Mutating a minibinder against a ParB/Sulfiredoxin domain protein

The target was a ParB/Sulfiredoxin domain-containing protein from Alienimonas.

Target sequence: MDEPRYYIENGVHRAVAAREAGAPTLPAVLYRDGRPPQLVVVRIAALHVPATKDALSRTSSRYRRVEAALPQILAGTMNAPIEVQPLGVRGQSASIPLASVRLEL

Starting binder: PKVRAVQVLLDGNRLYVMLFFKSGKRAVSQVNSPEPLTPEKALTKEMEKKLRKAIKKIAKNNGVKLSDKEVDKIIKEVRKLL

The two are predicted to dock like this:
């Protein structure tokens, strides 16, 4: 069985910034229906995002703010961790791998 | 209590702690070790000192000031979870 894959419910900008910095993993909170939230460590390669989030602006204030906080994000000291679900849960939007998200000027 | 639940996870050289605040907010911090961690040796004196600082910092970032006694309870829970 292949490794678990995840759908990002919240934290796409943080995940993209971590990818650009070459981080292999991030801490996240995993939500599953009927289960309590669970702290997990996810591989960047296993992350998926809504297909509508296929590009981010590198110069946006949101991305720049995340990039400035990147040392804290990679150290796992962020106030709000990224939030994920298992990939393929009913009701999820169409998704693409995080690797496919373009970071544009 | 100000912190209603704690979770801990070991991953290589890192100990992750997540606090669930009474408000419903969550915060995660990590503490790094020079050596890979196992449950039996995760909370050395040095790691506990780092973890205490991390817990206070993420609580403060969420508007929560924890007394040393409150942090002691969180550390005890971390030891139980490991």
């Amino acid at each position: 069985m292949d490794e678990p894959r995840y759908y990002i419910e919240n934290g796409v900008h943080r995940a993209v910034a971590a990818r650009e910095a070459g981080a292999p993993t991030l801490p996240a909170v995993l939500y599953r229906d009927g289960r309590p939230p669970q702290l997990v460590v996810v591989r960047i390669a296993a992350l998926h995002v809504p297909a509508t989030k296929d590009a981010l602006s590198r110069t946006s204030s949101r991305y720049r703010r995340v990039e400035a906080a990147l040392p804290q994000i990679l150290a796992g000291t962020m106030n709000a961790p990224i939030e994920v679900q298992p990939l393929g849960v009913r009701g999820q939007s169409a998704s693409i791998p995080l690797a496919s998200v373009r970071l544009e000027l | 209590p100000k912190v209603r639940a704690v979770q801990v996870l070991l991953d290589g050289n890192r100990l992750y702690v997540m606090l669930f605040f009474k408000s419903g907010k969550r915060a995660v911090s990590q503490v790094n070790s020079p050596e890979p961690l196992t449950p039996e040796k995760a909370l050395t004196k040095e790691m506990e000192k780092k973890l205490r600082k991390a817990i206070k910092k993420i609580a403060k970032n969420n508007g929560v000031k924890l007394s040393d006694k409150e942090v002691d309870k969180i550390i005890k829970e971390v030891r139980k979870l490991l």

All structures and binding effects here are model predictions, and experiments might show something different.

1. The first design changed V to P at position 8, Y to R at 16 and M to F at 18, for a large predicted loss. In the starting binder, Y16 lay against target P27 and V41, and M18 against target V29 and L39. The mutant could not be placed reliably. Arginine may have suited that nonpolar patch poorly, and proline could have disrupted the binder's first strand.

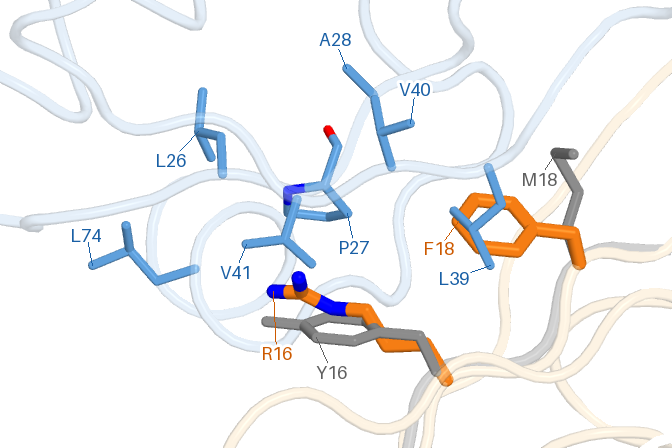
M to F at position 18 and Y to R at 16, overlaid on the starting pose near target P27, L39 and V41, with old side chains gray, new ones orange and target residues blue. Here and below, any dashes link polar atoms that lie close in one sampled model; the text counts only contacts that most of the models share.

2. Changing R to F at position 14, Y to V at 16 and S to Q at 29 was expected to hurt badly. Binder R14 had only grazed target T25, and S29 target G76 and T77. No dependable complex emerged, but valine may have been too short to replace tyrosine across target P27 and V41.

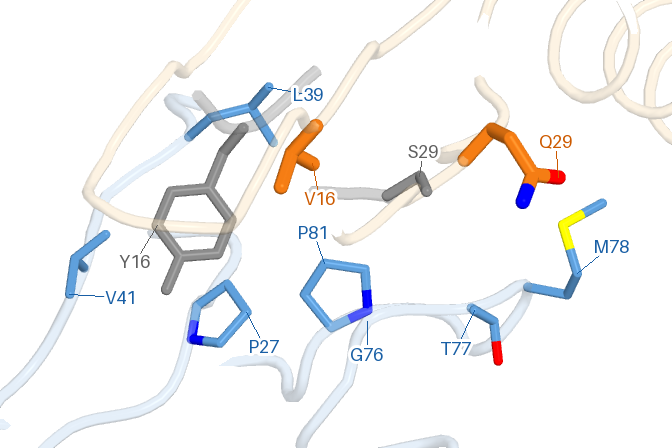
Y to V at position 16 and S to Q at 29, with target P27, V41, G76 and T77.

3. D to N at position 11, R to Q at 14 and V to A at 28 brought a steep predicted loss. Binder D11 had touched target V41, while V28, on the third strand, sat among target P27, L39 and P81. Alanine perhaps left that hydrophobic space underfilled, though the mutant's position was uncertain.

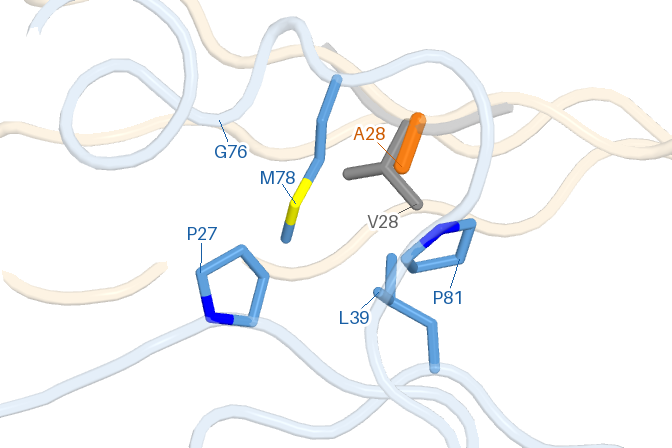
V to A at position 28, overlaid on the earlier pose among target P27, L39 and P81.

4. With D to N at position 11, F to H at 20 and N to E at 61, the predicted loss was large. Binder F20 had rested on target P37, and N61, in the second helix, had hydrogen bonded to target N79. A more polar ring or the new charge might have weakened these contacts, but there was no trustworthy structure to check.

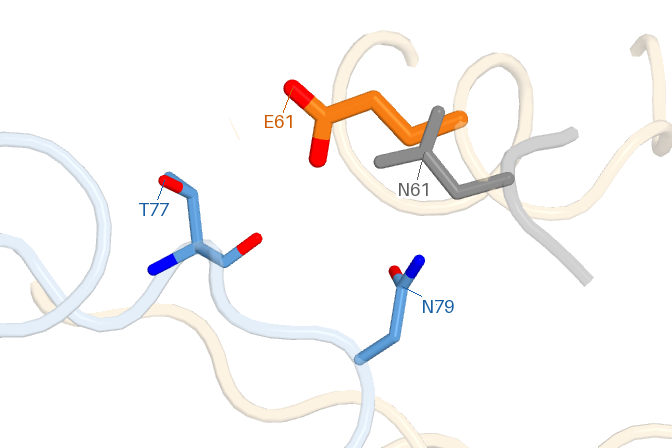
N to E at position 61, beside target T77 and N79.

5. The next design combined L to V at position 9, M to F at 18 and A to N at 27, which was expected to hurt severely. Binder L9 had covered target L39, V40 and V41, with M18 also meeting L39. The binding mode was unresolved. Possibly a rigid phenylalanine fitted less well than flexible methionine, though its effect was not isolated.

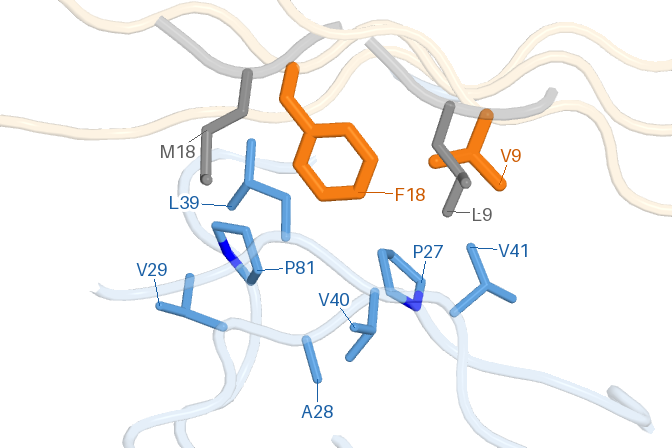
M to F at position 18 and L to V at 9, facing target V29, L39, V40 and V41.

6. A to I at position 27, Q to E at 30 and N to T at 61 produced a large predicted loss. Binder Q30 had hydrogen bonded to the backbone of target A75, and N61 to target N79. Glutamate lacks glutamine's amide hydrogen bond donor, which may partly explain why no convincing complex formed in the model.

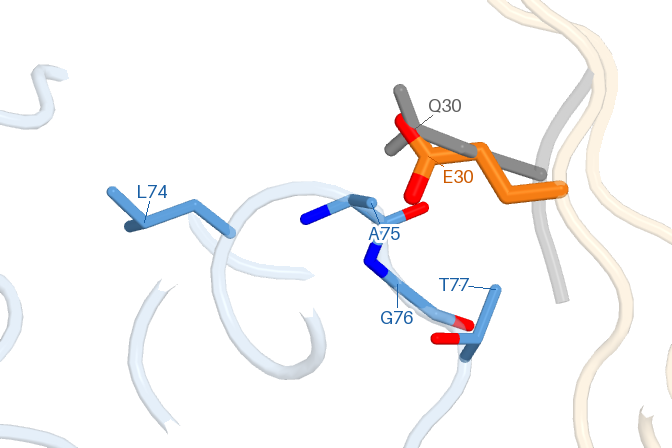
Q to E at position 30, overlaid on the earlier pose near target L74, A75 and G76.

7. R to I at position 26, A to I at 27 and V to I at 28 were together expected to help. Binder I26 gave up arginine's hydrogen bond to target Y31, kept contact with V29 and added P37. Binder I28 retained target P27, L39 and P81 and reached A28, while I27 only brushed P81. Elsewhere, binder Y16 gained target L39, M18 gained target Q38 and I58 gained target T77, although Q30 lost its bond to the target backbone. Isoleucine favors strands and may have filled this nonpolar surface better, but no single mutation could be credited. This design replaced the starting binder as the template.

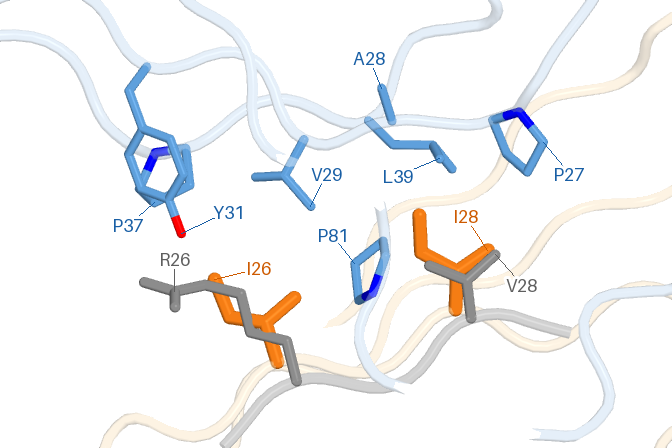
V to I at position 28 and R to I at 26, with target P27, A28, V29, Y31 and P37.

8. Mutating D to Q at position 11, I to F at 26 and I to F at 58 gave a heavy predicted loss. In the template, I26 met target V29 and P37, and I58, in the second helix, met target T77 and M78. Aromatic rings may have crowded these sites, though the mutant's placement was too uncertain to tell.

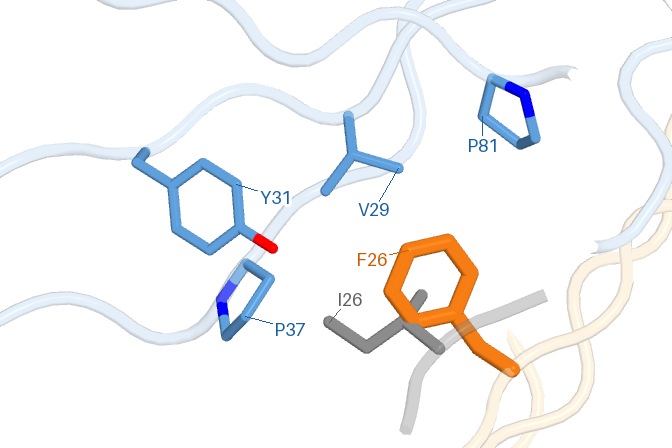
I to F at position 26, near target V29, Y31 and P37.

9. L to F at position 9, I to T at 27 and I to E at 58 were expected to hurt greatly. The model found no reliable arrangement. Glutamate put a charge where isoleucine had leaned on target T77 and M78, and phenylalanine added bulk beside target L39 to V41. Either could have been costly.

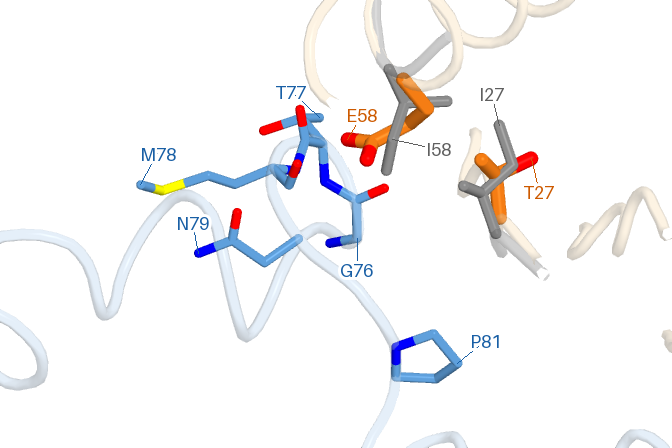
I to E at position 58 and I to T at 27, overlaid on the earlier pose near target T77, M78 and P81.

10. For Q to E at position 7, D to Q at 11 and I to V at 26, the result was a large predicted loss. Binder Q7, on the first strand, had hydrogen bonded to the backbone of target P37 and L39. Glutamine can both donate and accept such bonds, whereas charged glutamate only accepts. That offered a plausible cause, although the new contacts could not be established.

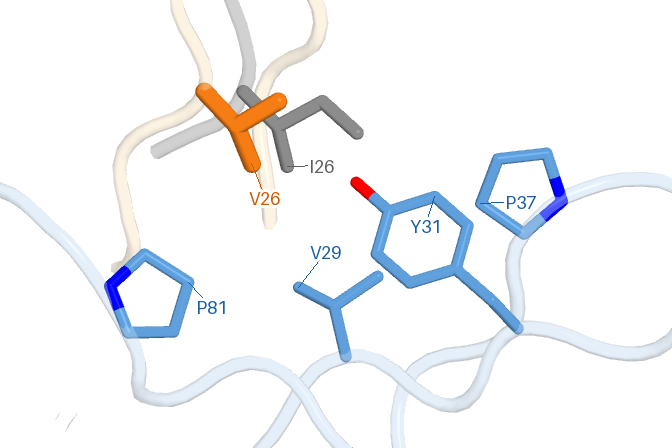
I to V at position 26, beside target V29 and P37.

11. Swapping L to Q at position 9, Y to D at 16 and Q to L at 30 was expected to hurt sharply. Binder L9 and Y16 had together covered target P27, L39, V40 and V41, while Q30 touched target A75. No clear docking remained, perhaps because polar side chains made poor partners for the hydrophobic patch.

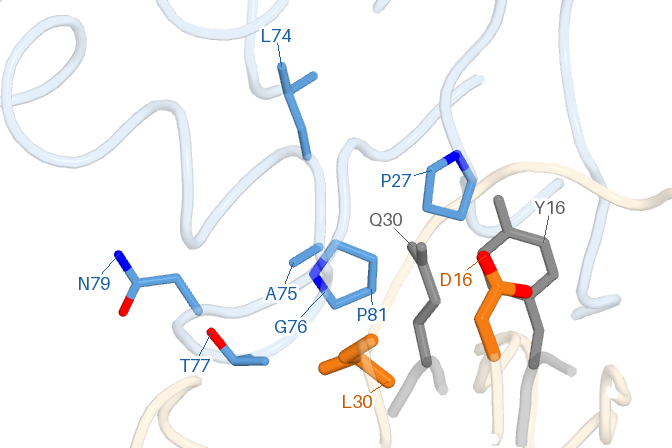
Y to D at position 16 and Q to L at 30, overlaid on the earlier pose near target P27 and A75.

12. D to Y at position 11, R to N at 14 and I to L at 58 left predicted binding essentially unchanged. The binder shifted. Its Y11 hydrogen bonded to target T25, including the backbone, and spread over L26, P27 and V41, while its N14 bonded to the backbone of target G76. Binder Y16, M18 and F20 gained target P81, P37 and P36, respectively. However, L58 held no steady contact, and binder Y16, M18 and I26 lost target V41, Q38 and V29, respectively. These changes apparently cancelled out, and the template was kept.

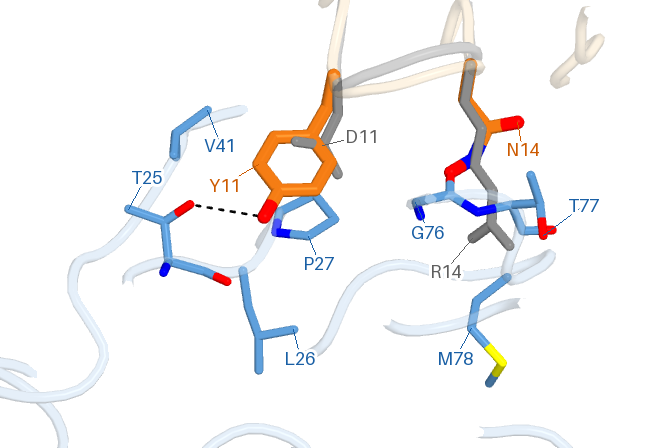
D to Y at position 11 and R to N at 14 near target T25, P27 and G76, with the old binder overlaid on the new pose.

13. Q to V at position 7, S to T at 29 and N to W at 62 led to a major predicted loss. Binder Q7 had bonded to the target backbone at P37 and L39, and N62 at M78. Valine's side chain cannot hydrogen bond and tryptophan is much bulkier than asparagine, so both anchors may have gone. The predicted complex was too doubtful to confirm this.

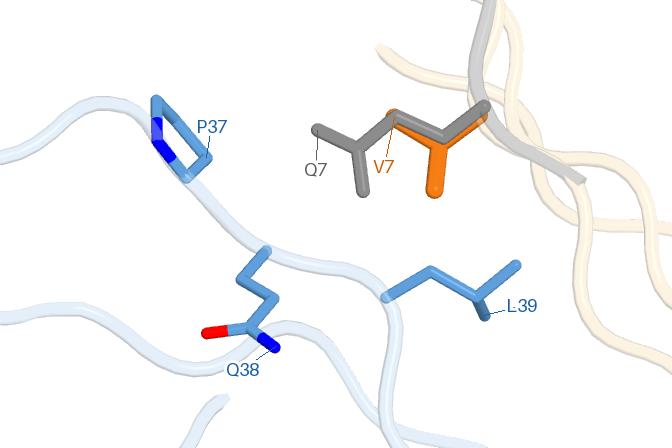
Q to V at position 7, overlaid on the earlier pose beside target P37, Q38 and L39.

14. Together, D to S at position 11, F to W at 20 and I to R at 26 were expected to hurt considerably. Binder F20 and I26 had shared target P37, and enlarging both may have crowded it, although no credible fit was found. The starting binder had accommodated R26, so arginine alone seemed an incomplete explanation.

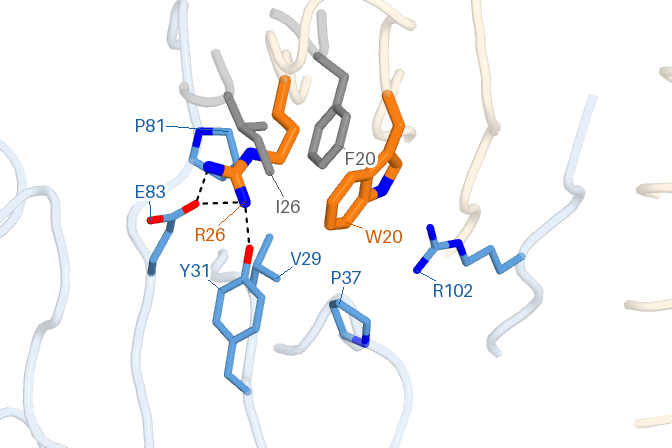
I to R at position 26 and F to W at 20, with target V29, Y31 and P37.

15. L to V at position 9, K to R at 25 and I to V at 58 yielded a predicted gain. Binder V9 kept only target L39, V58 kept only target T77, and position 25 made no lasting contact before or after. Binder Q30 gained target G76 and K57 gained target T77, while M18 lost target V29 and Q38. Smaller side chains may have let the binder settle toward the target loop, but the contacts did not clearly explain the gain. This design became the template.

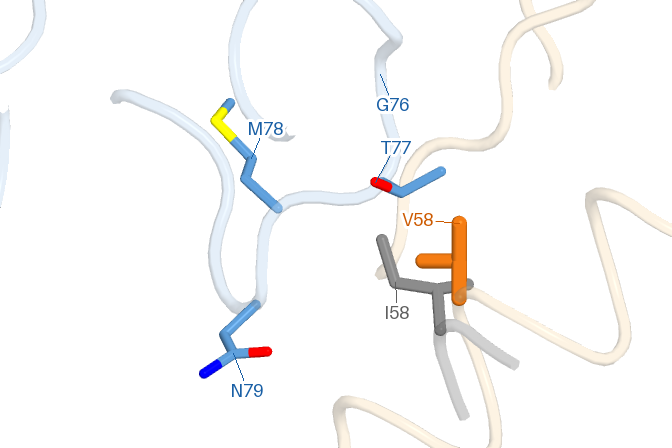
I to V at position 58, next to target T77 and M78.

16. Changing Q to H at position 7, D to L at 11 and Y to K at 16 caused a large predicted loss. The binder had no well-defined placement. Histidine may have missed glutamine's bonds to the target backbone, and lysine brought a charge where tyrosine had covered target P27, L39 and V41.

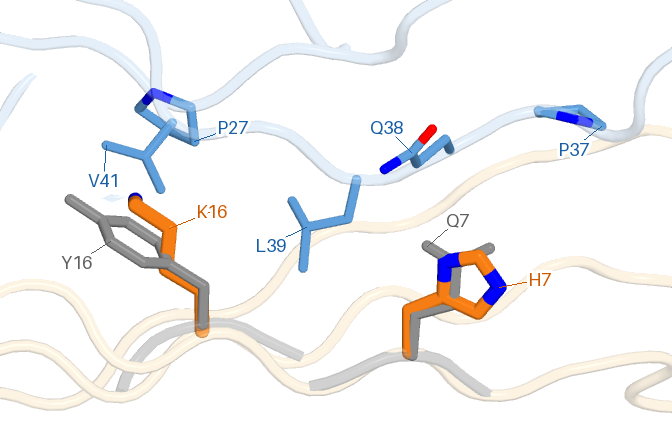
Y to K at position 16 and Q to H at 7, overlaid on the earlier pose near target P27, P37, L39 and V41.

17. D to G at position 11, F to W at 20 and Q to R at 30 were expected to hurt substantially. Binder W20 reached target P36 as well as P37, but G11 lost target V41. Binder Q30 had bonded to the backbone of target L74 and rested against A75 and G76, whereas arginine merely skimmed them. Binder Y16 also lost target L39, and I28 lost target P27 and A28, suggesting that the central packing had loosened.

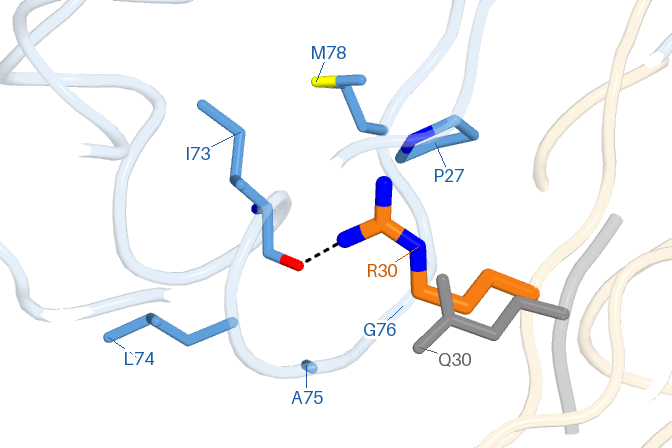
Q to R at position 30, near target L74, A75 and G76.

The best overall was design 15, a large predicted gain over the start. It carried I26, I27 and I28 from design 7, plus V9, R25 and V58.

Final binder: PKVRAVQVVLDGNRLYVMLFFKSGRIIISQVNSPEPLTPEKALTKEMEKKLRKAIKKVAKNNGVKLSDKEVDKIIKEVRKLL

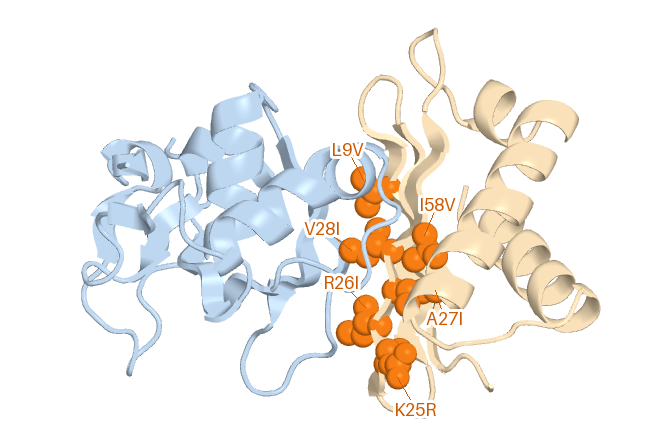
The final complex, with the target pale blue, the binder pale orange and side chains that differ from the start as orange spheres.

The predictions favored a nonpolar strand face on the binder: Y16 over target P27, L39 and V41, and I28 among target P27, A28, L39 and P81. Binder V9 and M18 added cover for target L39, while F20 and I26 met target P37. Around this core, they favored neutral amides that bonded to the target backbone, with Q7 reaching P37 and L39, Q30 reaching L74, and N61 reaching T77. On the binder's helix, K57 and a compact V58 lay against target T77.

The predictions argued against charged or small residues at binder position 16, alanine at 28, replacing those amides, aromatic rings at 18, 26 or 58, and a charge at 58. Every mutation came with others, so these preferences remained inferences from combinations.